# Designing a minibinder against a beta-ketoacyl synthase strand

A tyrosine sat in the middle of this site, on a target strand flanked by helices and loops. The target was the N-terminal domain of a beta-ketoacyl synthase from Desulfobulbales, and the binder had 63 residues. Nothing was measured experimentally: all structures and binding effects here were computed predictions.

Target sequence: MVDYLENFRSMAKKAACIADNPAAEIVELLGGRLPSRWGRMPLLSRAMIVETGAVLKSHGLMKNGTRLCDNGMTVGLVGATRFGSMQTDLAFKKSMTLGPGLASPALFGYTLPNTPLAEAAVIFGLTGPVYAIYHDGDNLHERARLEAESLLDAFANLDWVLACVFDHYPGEDEPENIFVNLTVSSR

Starting binder: MIVISIFYPKDADDEDSYIRAKIEKDDDGEISLEVDSQGISDEEVEDFIDNLGKYLIERLKES

This is the structural model for those sequences.
């Protein structure tokens, strides 16, 4: 079992995989071409994409460059996070005091910690539920796994759900401040 | 306090069509749902709310 802080050291060791010009193996994993927005993406989004692709391939769910929806699979991605986008969260909570349904749509987009998950979902064709849970407890991995298992129990059309723990520790956008850990849940 | 943040892509081929939602249980136990969508019909948004949305709200009530 990996200490929460050790997750950041693990991603720092993989920094080359999420660089501006990653190795050919990473490019092939993504279909032979980096996403057009790659250079503008926060490192957390790059890490989510790479780690999702790697986990899908290692479990035999994906060939390089294929999308799971194109193979008739409905796959979800659920993540647990401690820090998310805290500054944007505070602004969104302030906008919510104006009343339900009056919250700013622009701020709404910035407060969603599942943006990295959504980026991976688009690339790999994950058309099941894609969402993130803020959780300030100690067992983020267990929370994400339980959510994935509950989804599979509740929705018969889901073939697989990826369970993810991820974070961007407050600070600069650097590999040592981010991590992504994924596992696959099935029935 | 639990905050669930959702981005639900409609179709991998249509990146501009999605549902975004935030479901929050505050410290008083009050549950709120905020939904925003782009390129999605009202019927599909209603299906989202009636299925995944209701599921997540029920999960928060059990927490």
């Amino acid at each position: 079992m990996v200490d929460y802080l050790e997750n950041f050291r693990s991603m720092a060791k993989k920094a080359a995989c999420i660089a501006d010009n990653p190795a050919a193996e990473i490019v092939e994993l993504l279909g032979g071409r980096l996403p057009s927005r790659w250079g503008r993406m926060p490192l957390l989004s790059r890490a989510m994409i790479v780690e999702t692709g790697a986990v899908l391939k290692s479990h035999g769910l994906m060939k390089n460059g294929t999308r799971l929806c194109d193979n008739g699979m409905t796959v979800g991605l659920v993540g647990a996070t401690r820090f998310g986008s805290m500054q944007t969260d505070l602004a969104f909570k302030k906008s919510m005091t104006l009343g339900p349904g009056l919250a700013s749509p622009a701020l709404f987009g910035y407060t969603l910690p599942n943006t990295p998950l959504a980026e991976a979902a688009v690339i790999f064709g994950l058309t099941g539920p894609v969402y993130a849970i803020y959780h300030d407890g100690d067992n983020l991995h267990e929370r994400a796994r339980l959510e994935a298992e509950s989804l599979l129990d509740a929705f018969a059309n889901l073939d697989w759900v990826l369970a993810c723990v991820f974070d961007h520790y407050p600070g600069e956008d650097e590999p040592e401040n981010i991590f992504v850990n994924l596992t696959v849940s099935s029935r | 306090m639990i905050v669930i943040s959702i981005f639900y892509p409609k179709d991998a081929d249509d990146e501009d069509s999605y549902i975004r939602a935030k479901i929050e249980k505050d410290d008083d136990g009050e549950i709120s749902l905020e939904v925003d969508s782009q390129g999605i019909s009202d019927e599909e948004v209603e299906d989202f709310i009636d299925n995944l949305g209701k599921y997540l709200i029920e999960r928060l009530k059990e927490s």

That tyrosine was the target's Y131. The binder's first strand paired with the target through backbone hydrogen bonds to V130, A132 and Y134, while its helix lay against the target's S150, L151, A154 and F155. Each mutant was made from, and compared with, the best design so far, called the reference. Mutated positions below belong to the binder, and their contact partners to the target.

## Around the target's Y131 and F108

L56Y changed a helix leucine that packed against Y131. In this mutant, predicted target binding was greatly diminished, and no reliable pose emerged. Since the binder's I4 and I6 also leaned on Y131, there was probably too little room for a rigid, hydroxyl-tipped ring.

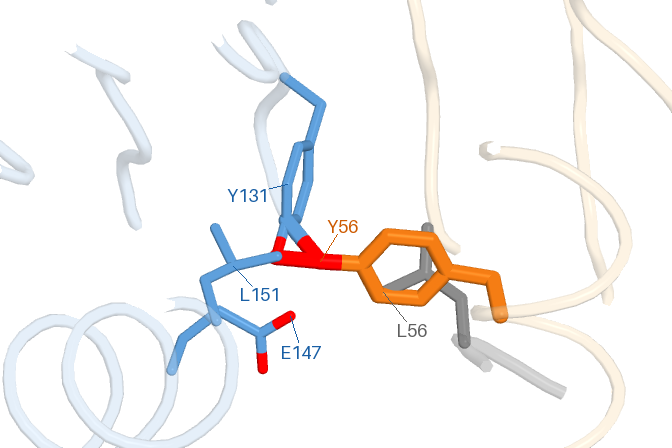
L56Y near target Y131, E147 and L151, with the old side chain gray, the new one orange and target residues blue. The close-ups each come from a single predicted structure, whose polar contacts are dashed; a bond that most other predictions lack is treated as absent in the text.

D36V replaced an aspartate on the third strand that only grazed F108. Bearing this substitution, the binder was predicted to bind with about unchanged strength. The valine found no lasting partner, so it apparently offered its hydrophobic surface too far from the ring. The reference stayed.

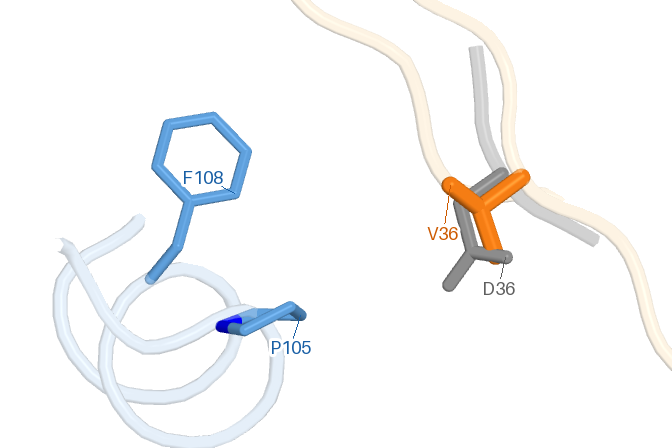
D36V with target P105 and F108.

S5Q, I6V, K22R and E34D came together. S5 paired with the A132 backbone and touched P113, I6 packed on Y131, K22 rested on F108, and E34 had no regular partner. What happened to predicted binding was that it stayed about put, so none was kept. Q5 retained the backbone bond and V6 still reached Y131, while the P113 and F108 contacts lapsed and D34 stayed free. Preserving the strand pairing may have been enough.

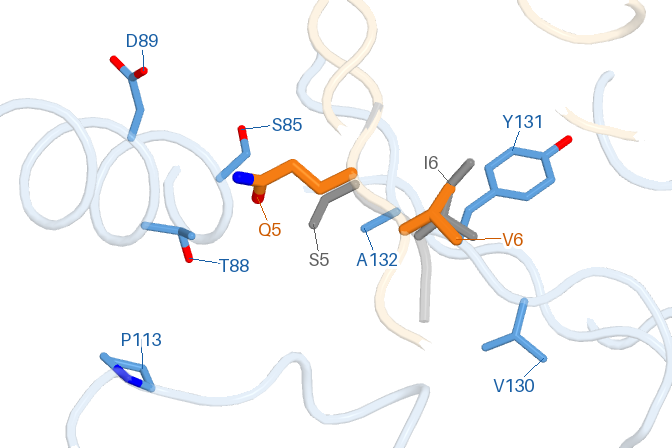
S5Q and I6V amid target residues including P113, V130, Y131 and A132.

## The binder's helix and second strand

A21V, E24D and V35L altered strand residues without steady target contacts, and L52A shortened a leucine lying on P129 and F155. The mutant's modelled binding was sharply diminished, with no trustworthy pose. Alanine may have left a gap over P129, or the larger residues at 21 and 35 may have strained the fold; the effects could not be separated.

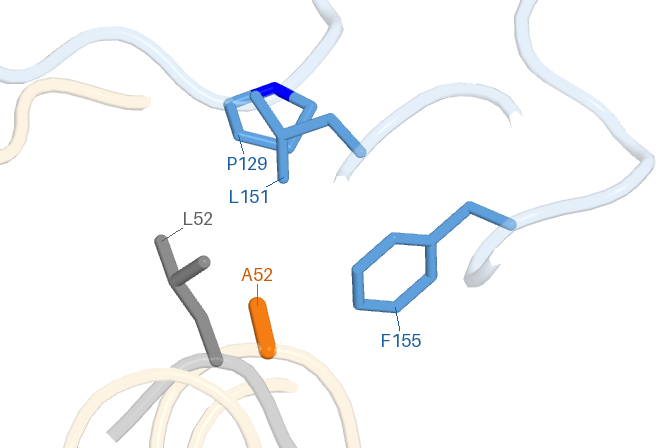
L52A beside target P129, L151 and F155.

A21H was tested alone, at a position that made no steady contact with the target. Bearing it, the binder was predicted to bind less strongly. The histidine found no partner either, and the binder's Y8 came off P129. The effect was probably indirect, perhaps a bulky side chain disturbing the binder's own packing.

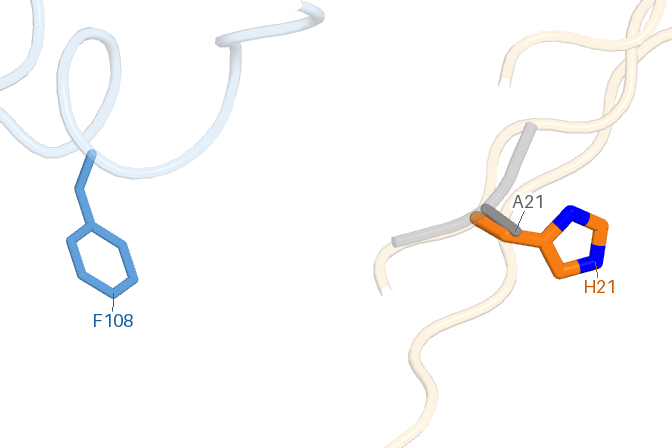
A21H with target F108.

Y8D, D36I and R59D were combined. Y8 lay on G128 and P129, D36 brushed F108, and R59 formed a salt bridge with E147 and touched S150, though it also sat near the positive R143. Predicted binding went far down, and the complex could not be placed with confidence. An aspartate facing E147 would turn attraction into repulsion, a plausible cause, though Y8D also removed an aromatic surface.

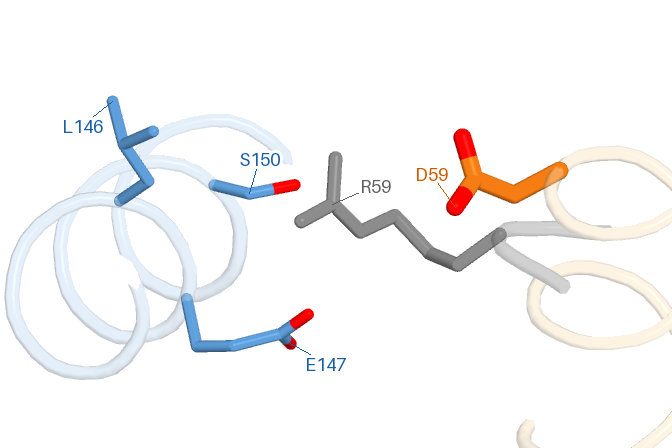
R59D near target L146, E147 and S150, with the mutant laid onto the earlier design's pose.

## The paired strand and its neighbours

F7Q replaced a phenylalanine that packed on A118 and bonded to the V130 backbone. In this mutant, computed binding was roughly preserved. The pose shifted, however: Q7 held no steady contact, and the binder's Y8 left P129. The contacts did not explain why this cost so little, and the reference kept F7.

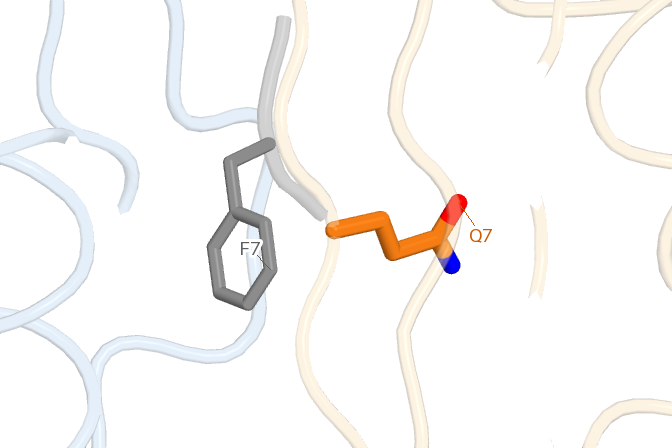
F7Q, with the old binder laid onto the new pose and no target residue near enough to draw.

R20S trimmed an arginine that lay across F108 and L112. With this substitution, the binder was expected to bind about as strongly as before. Serine only skimmed L112, suggesting that this patch contributed little. The mutation was not carried forward.

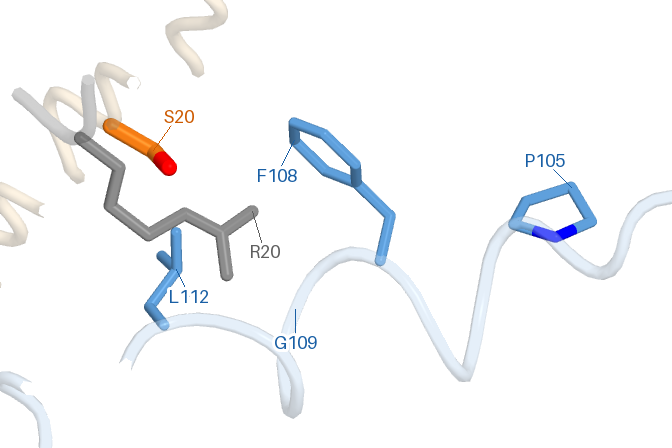
R20S with target P105, F108, G109 and L112.

F7L, E15R, E34S and N51L followed. F7 sat on A118 and paired with V130, E15 touched V122, E34 was free, and N51 just reached F155. Predicted binding went down, and no dependable pose was found. Given that glutamine had been tolerated at 7, losing the ring was not an obvious explanation, and the cause remained unresolved.

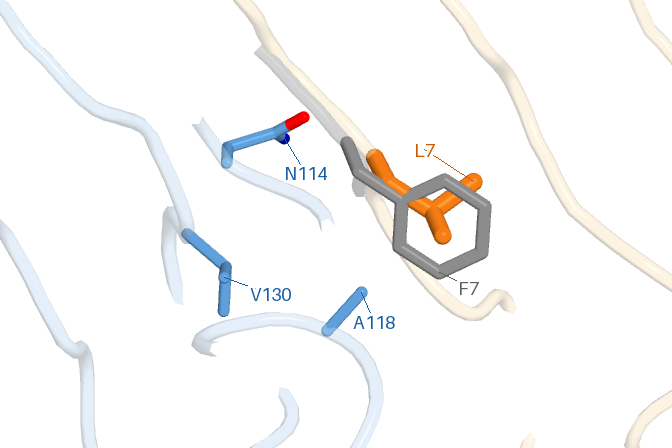
F7L near target N114, A118 and V130.

I2D, P9T and A21W changed an isoleucine in light contact with I133, Y134 and R143, plus two residues lacking steady partners. The mutant's predicted binding was diminished. D2 did gain a hydrogen bond to H135 and a salt bridge with R143, but T9 and W21 contacted nothing consistently, and the binder's Y8 lost P129. Tryptophan at 21 was a reasonable suspect, since histidine there had hurt by itself.

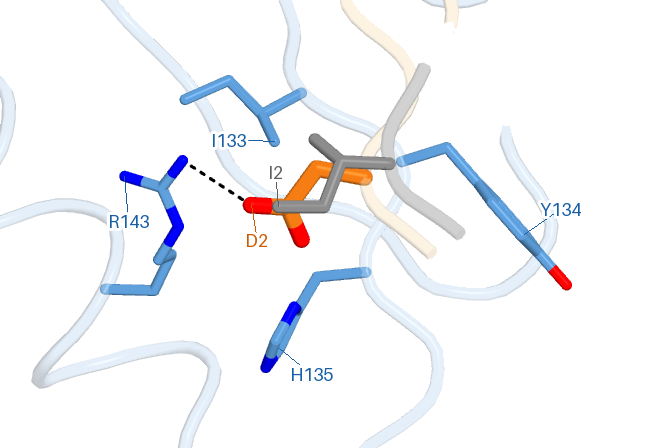
I2D beside target I133, Y134, H135 and R143.

## The binder's loop and the target's R67 region

V3I, P9Q and A12P were made together. V3 paired with and packed on Y134, P9 had no steady partner, and A12 lightly touched R67, C69, V122, G125 and T127. Bearing these substitutions, the binder was predicted to bind more strongly, and it became the reference. I3 kept the Y134 contacts, Q9 bonded to the A121 backbone and packed on V122, and P12 settled against C69 and T127. Glutamine's reach and proline's rigidity may both have helped anchor the loop. The binder's Y8 again lost P129, so that contact was evidently dispensable.

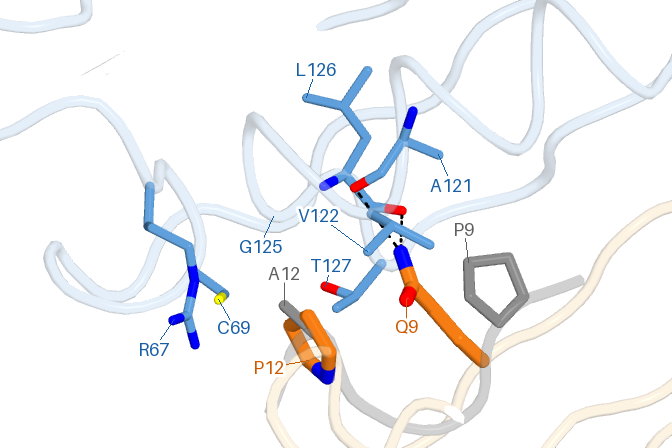
A12P and P9Q among target residues including R67, C69, A121, V122 and T127.

D13L, E34A, D36N and Y55F came next. D13 formed a salt bridge with R67, while E34 and D36 had no steady partners. Y55 packed on S150, L151, A154 and F155, and hydrogen-bonded to S150 and the L151 backbone. Predicted binding fell steeply, leaving no credible pose. Leucine cannot form the salt bridge and phenylalanine lacks the bonding hydroxyl, so either loss, or both, could have been responsible.

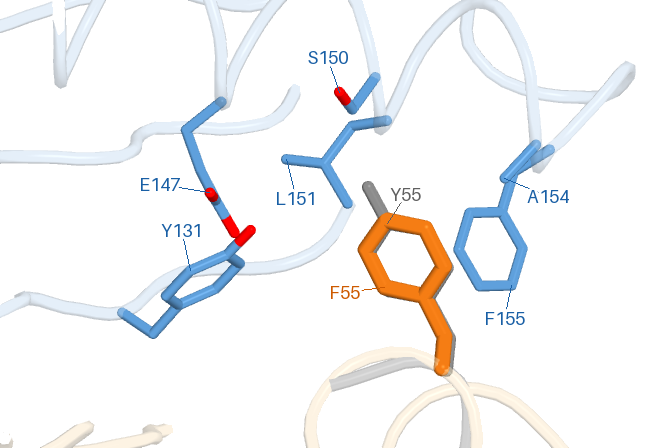
Y55F with target residues including S150, L151, A154 and F155.

K10A removed a loop lysine that barely reached T127. In this mutant, modelled binding was enhanced, and A10 joined the reference. Alanine made no steady contact, so the interface contacts did not account for the gain. Dropping a positive charge from a loop that approached the target's R67 was one possible reason.

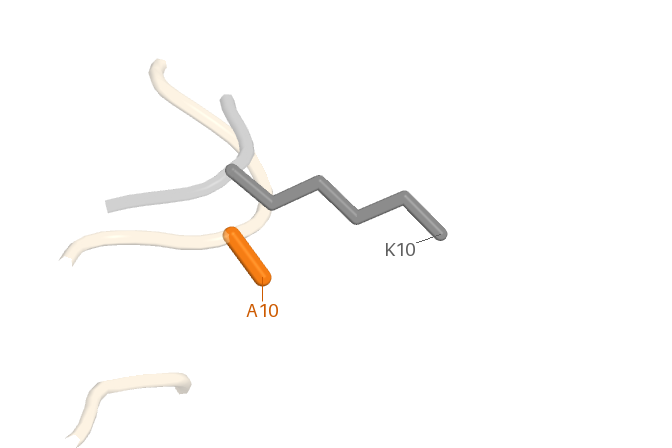
K10A, with no target residue close enough to be drawn.

## The target's Y134 and the helix face

S5E, S32T, L52Q and S63E were combined. S5 paired with A132 and touched Y134, L52 packed on P129 and F155, and S32 and S63 had no regular partners. Bearing all four, the binder was predicted to bind more strongly and became the reference.

E5 kept its contacts and added a hydrogen bond to Y134, and E63 formed a salt bridge with R143 despite lying near the negative E147. Q52 held P129 but not F155, and T32 stayed free. Elsewhere, the binder's Q9 packed on V122 and gained a bond to the L126 backbone, while its R20 lost a contact with P113. The new polar interactions plausibly helped, though none was isolated.

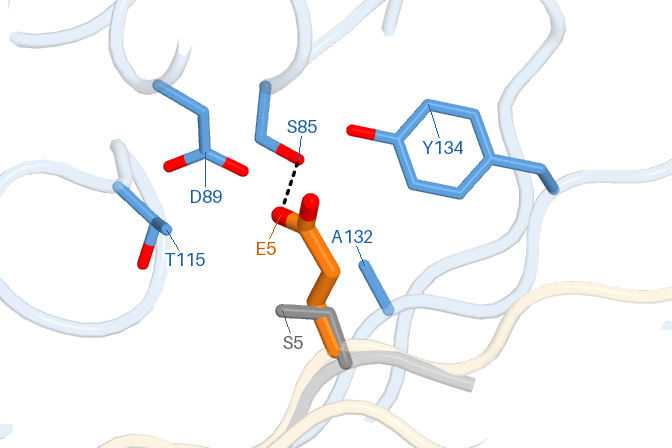
S5E near target S85, D89, T115, A132 and Y134.

E5L, Y55A, L56F and R59S altered both strand and helix. E5 bonded to A132 and Y134, Y55 covered the patch around S150 and L151, L56 packed on Y131, and R59 engaged E147 and S150. Predicted binding went a long way down, with no convincing pose, and the reference stood. The mutant gave up several polar interactions and much helix packing. It also put a ring at 56, where tyrosine alone had been costly.

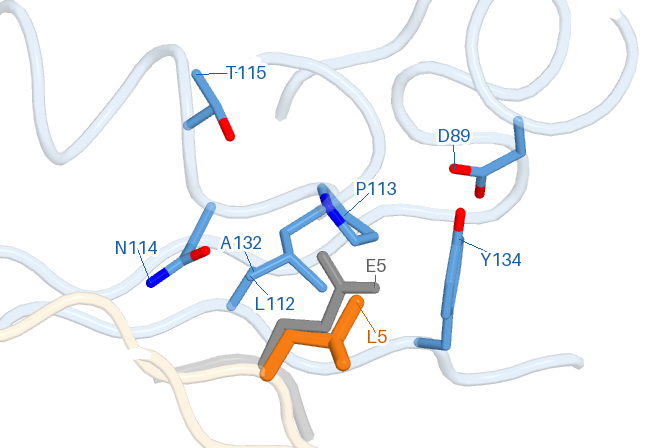
E5L amid target residues including D89, P113, A132 and Y134.

## What the target wanted

The best design carried V3I, S5E, P9Q, K10A, A12P, S32T, L52Q and S63E. It was predicted to bind far better than the start, with a confidently modelled interface.

Final binder: MIIIEIFYQADPDDEDSYIRAKIEKDDDGEITLEVDSQGISDEEVEDFIDNQGKYLIERLKEE

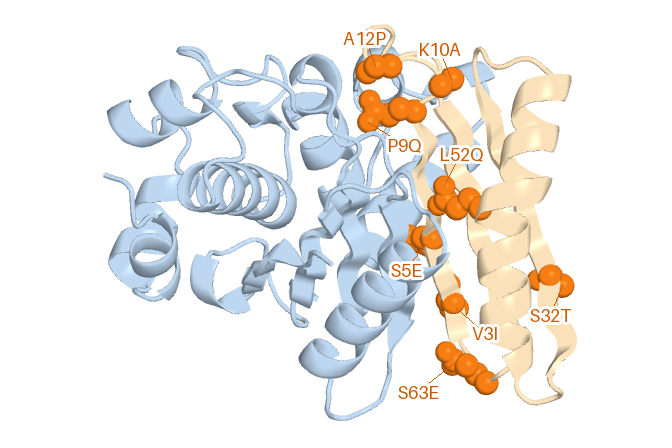
The whole final complex, with the target pale blue, the binder pale orange and side chains that differ from the start as orange spheres.

The predictions favored a binder strand paired through positions 3, 5 and 7 with the target's Y134, A132 and V130, and aliphatic side chains at 4, 6 and 56 around the target's Y131. Binder F7 covered the target's A118, A121, V122 and V130, although glutamine had been tolerated earlier in a shifted pose. In and beside the binder's loop, they favored glutamine at 9, alanine at 10, proline at 12 and an acid at 13 facing the target's R67.

On the helix side, the favored design kept tyrosine at 55 against the target's S150 and L151, arginine at 59 for E147, and glutamate at 63 for R143, with glutamine acceptable at 52. Glutamate at 5 bonded to the target's Y134. Most of these preferences rested on combined mutations, so they were less certain individually.

The predictions argued against aromatic rings at binder position 56, bulk at 21, and mutants that stripped the polar contacts of 13, 55 or 59. Changes facing the target's F108 made little difference when tested alone.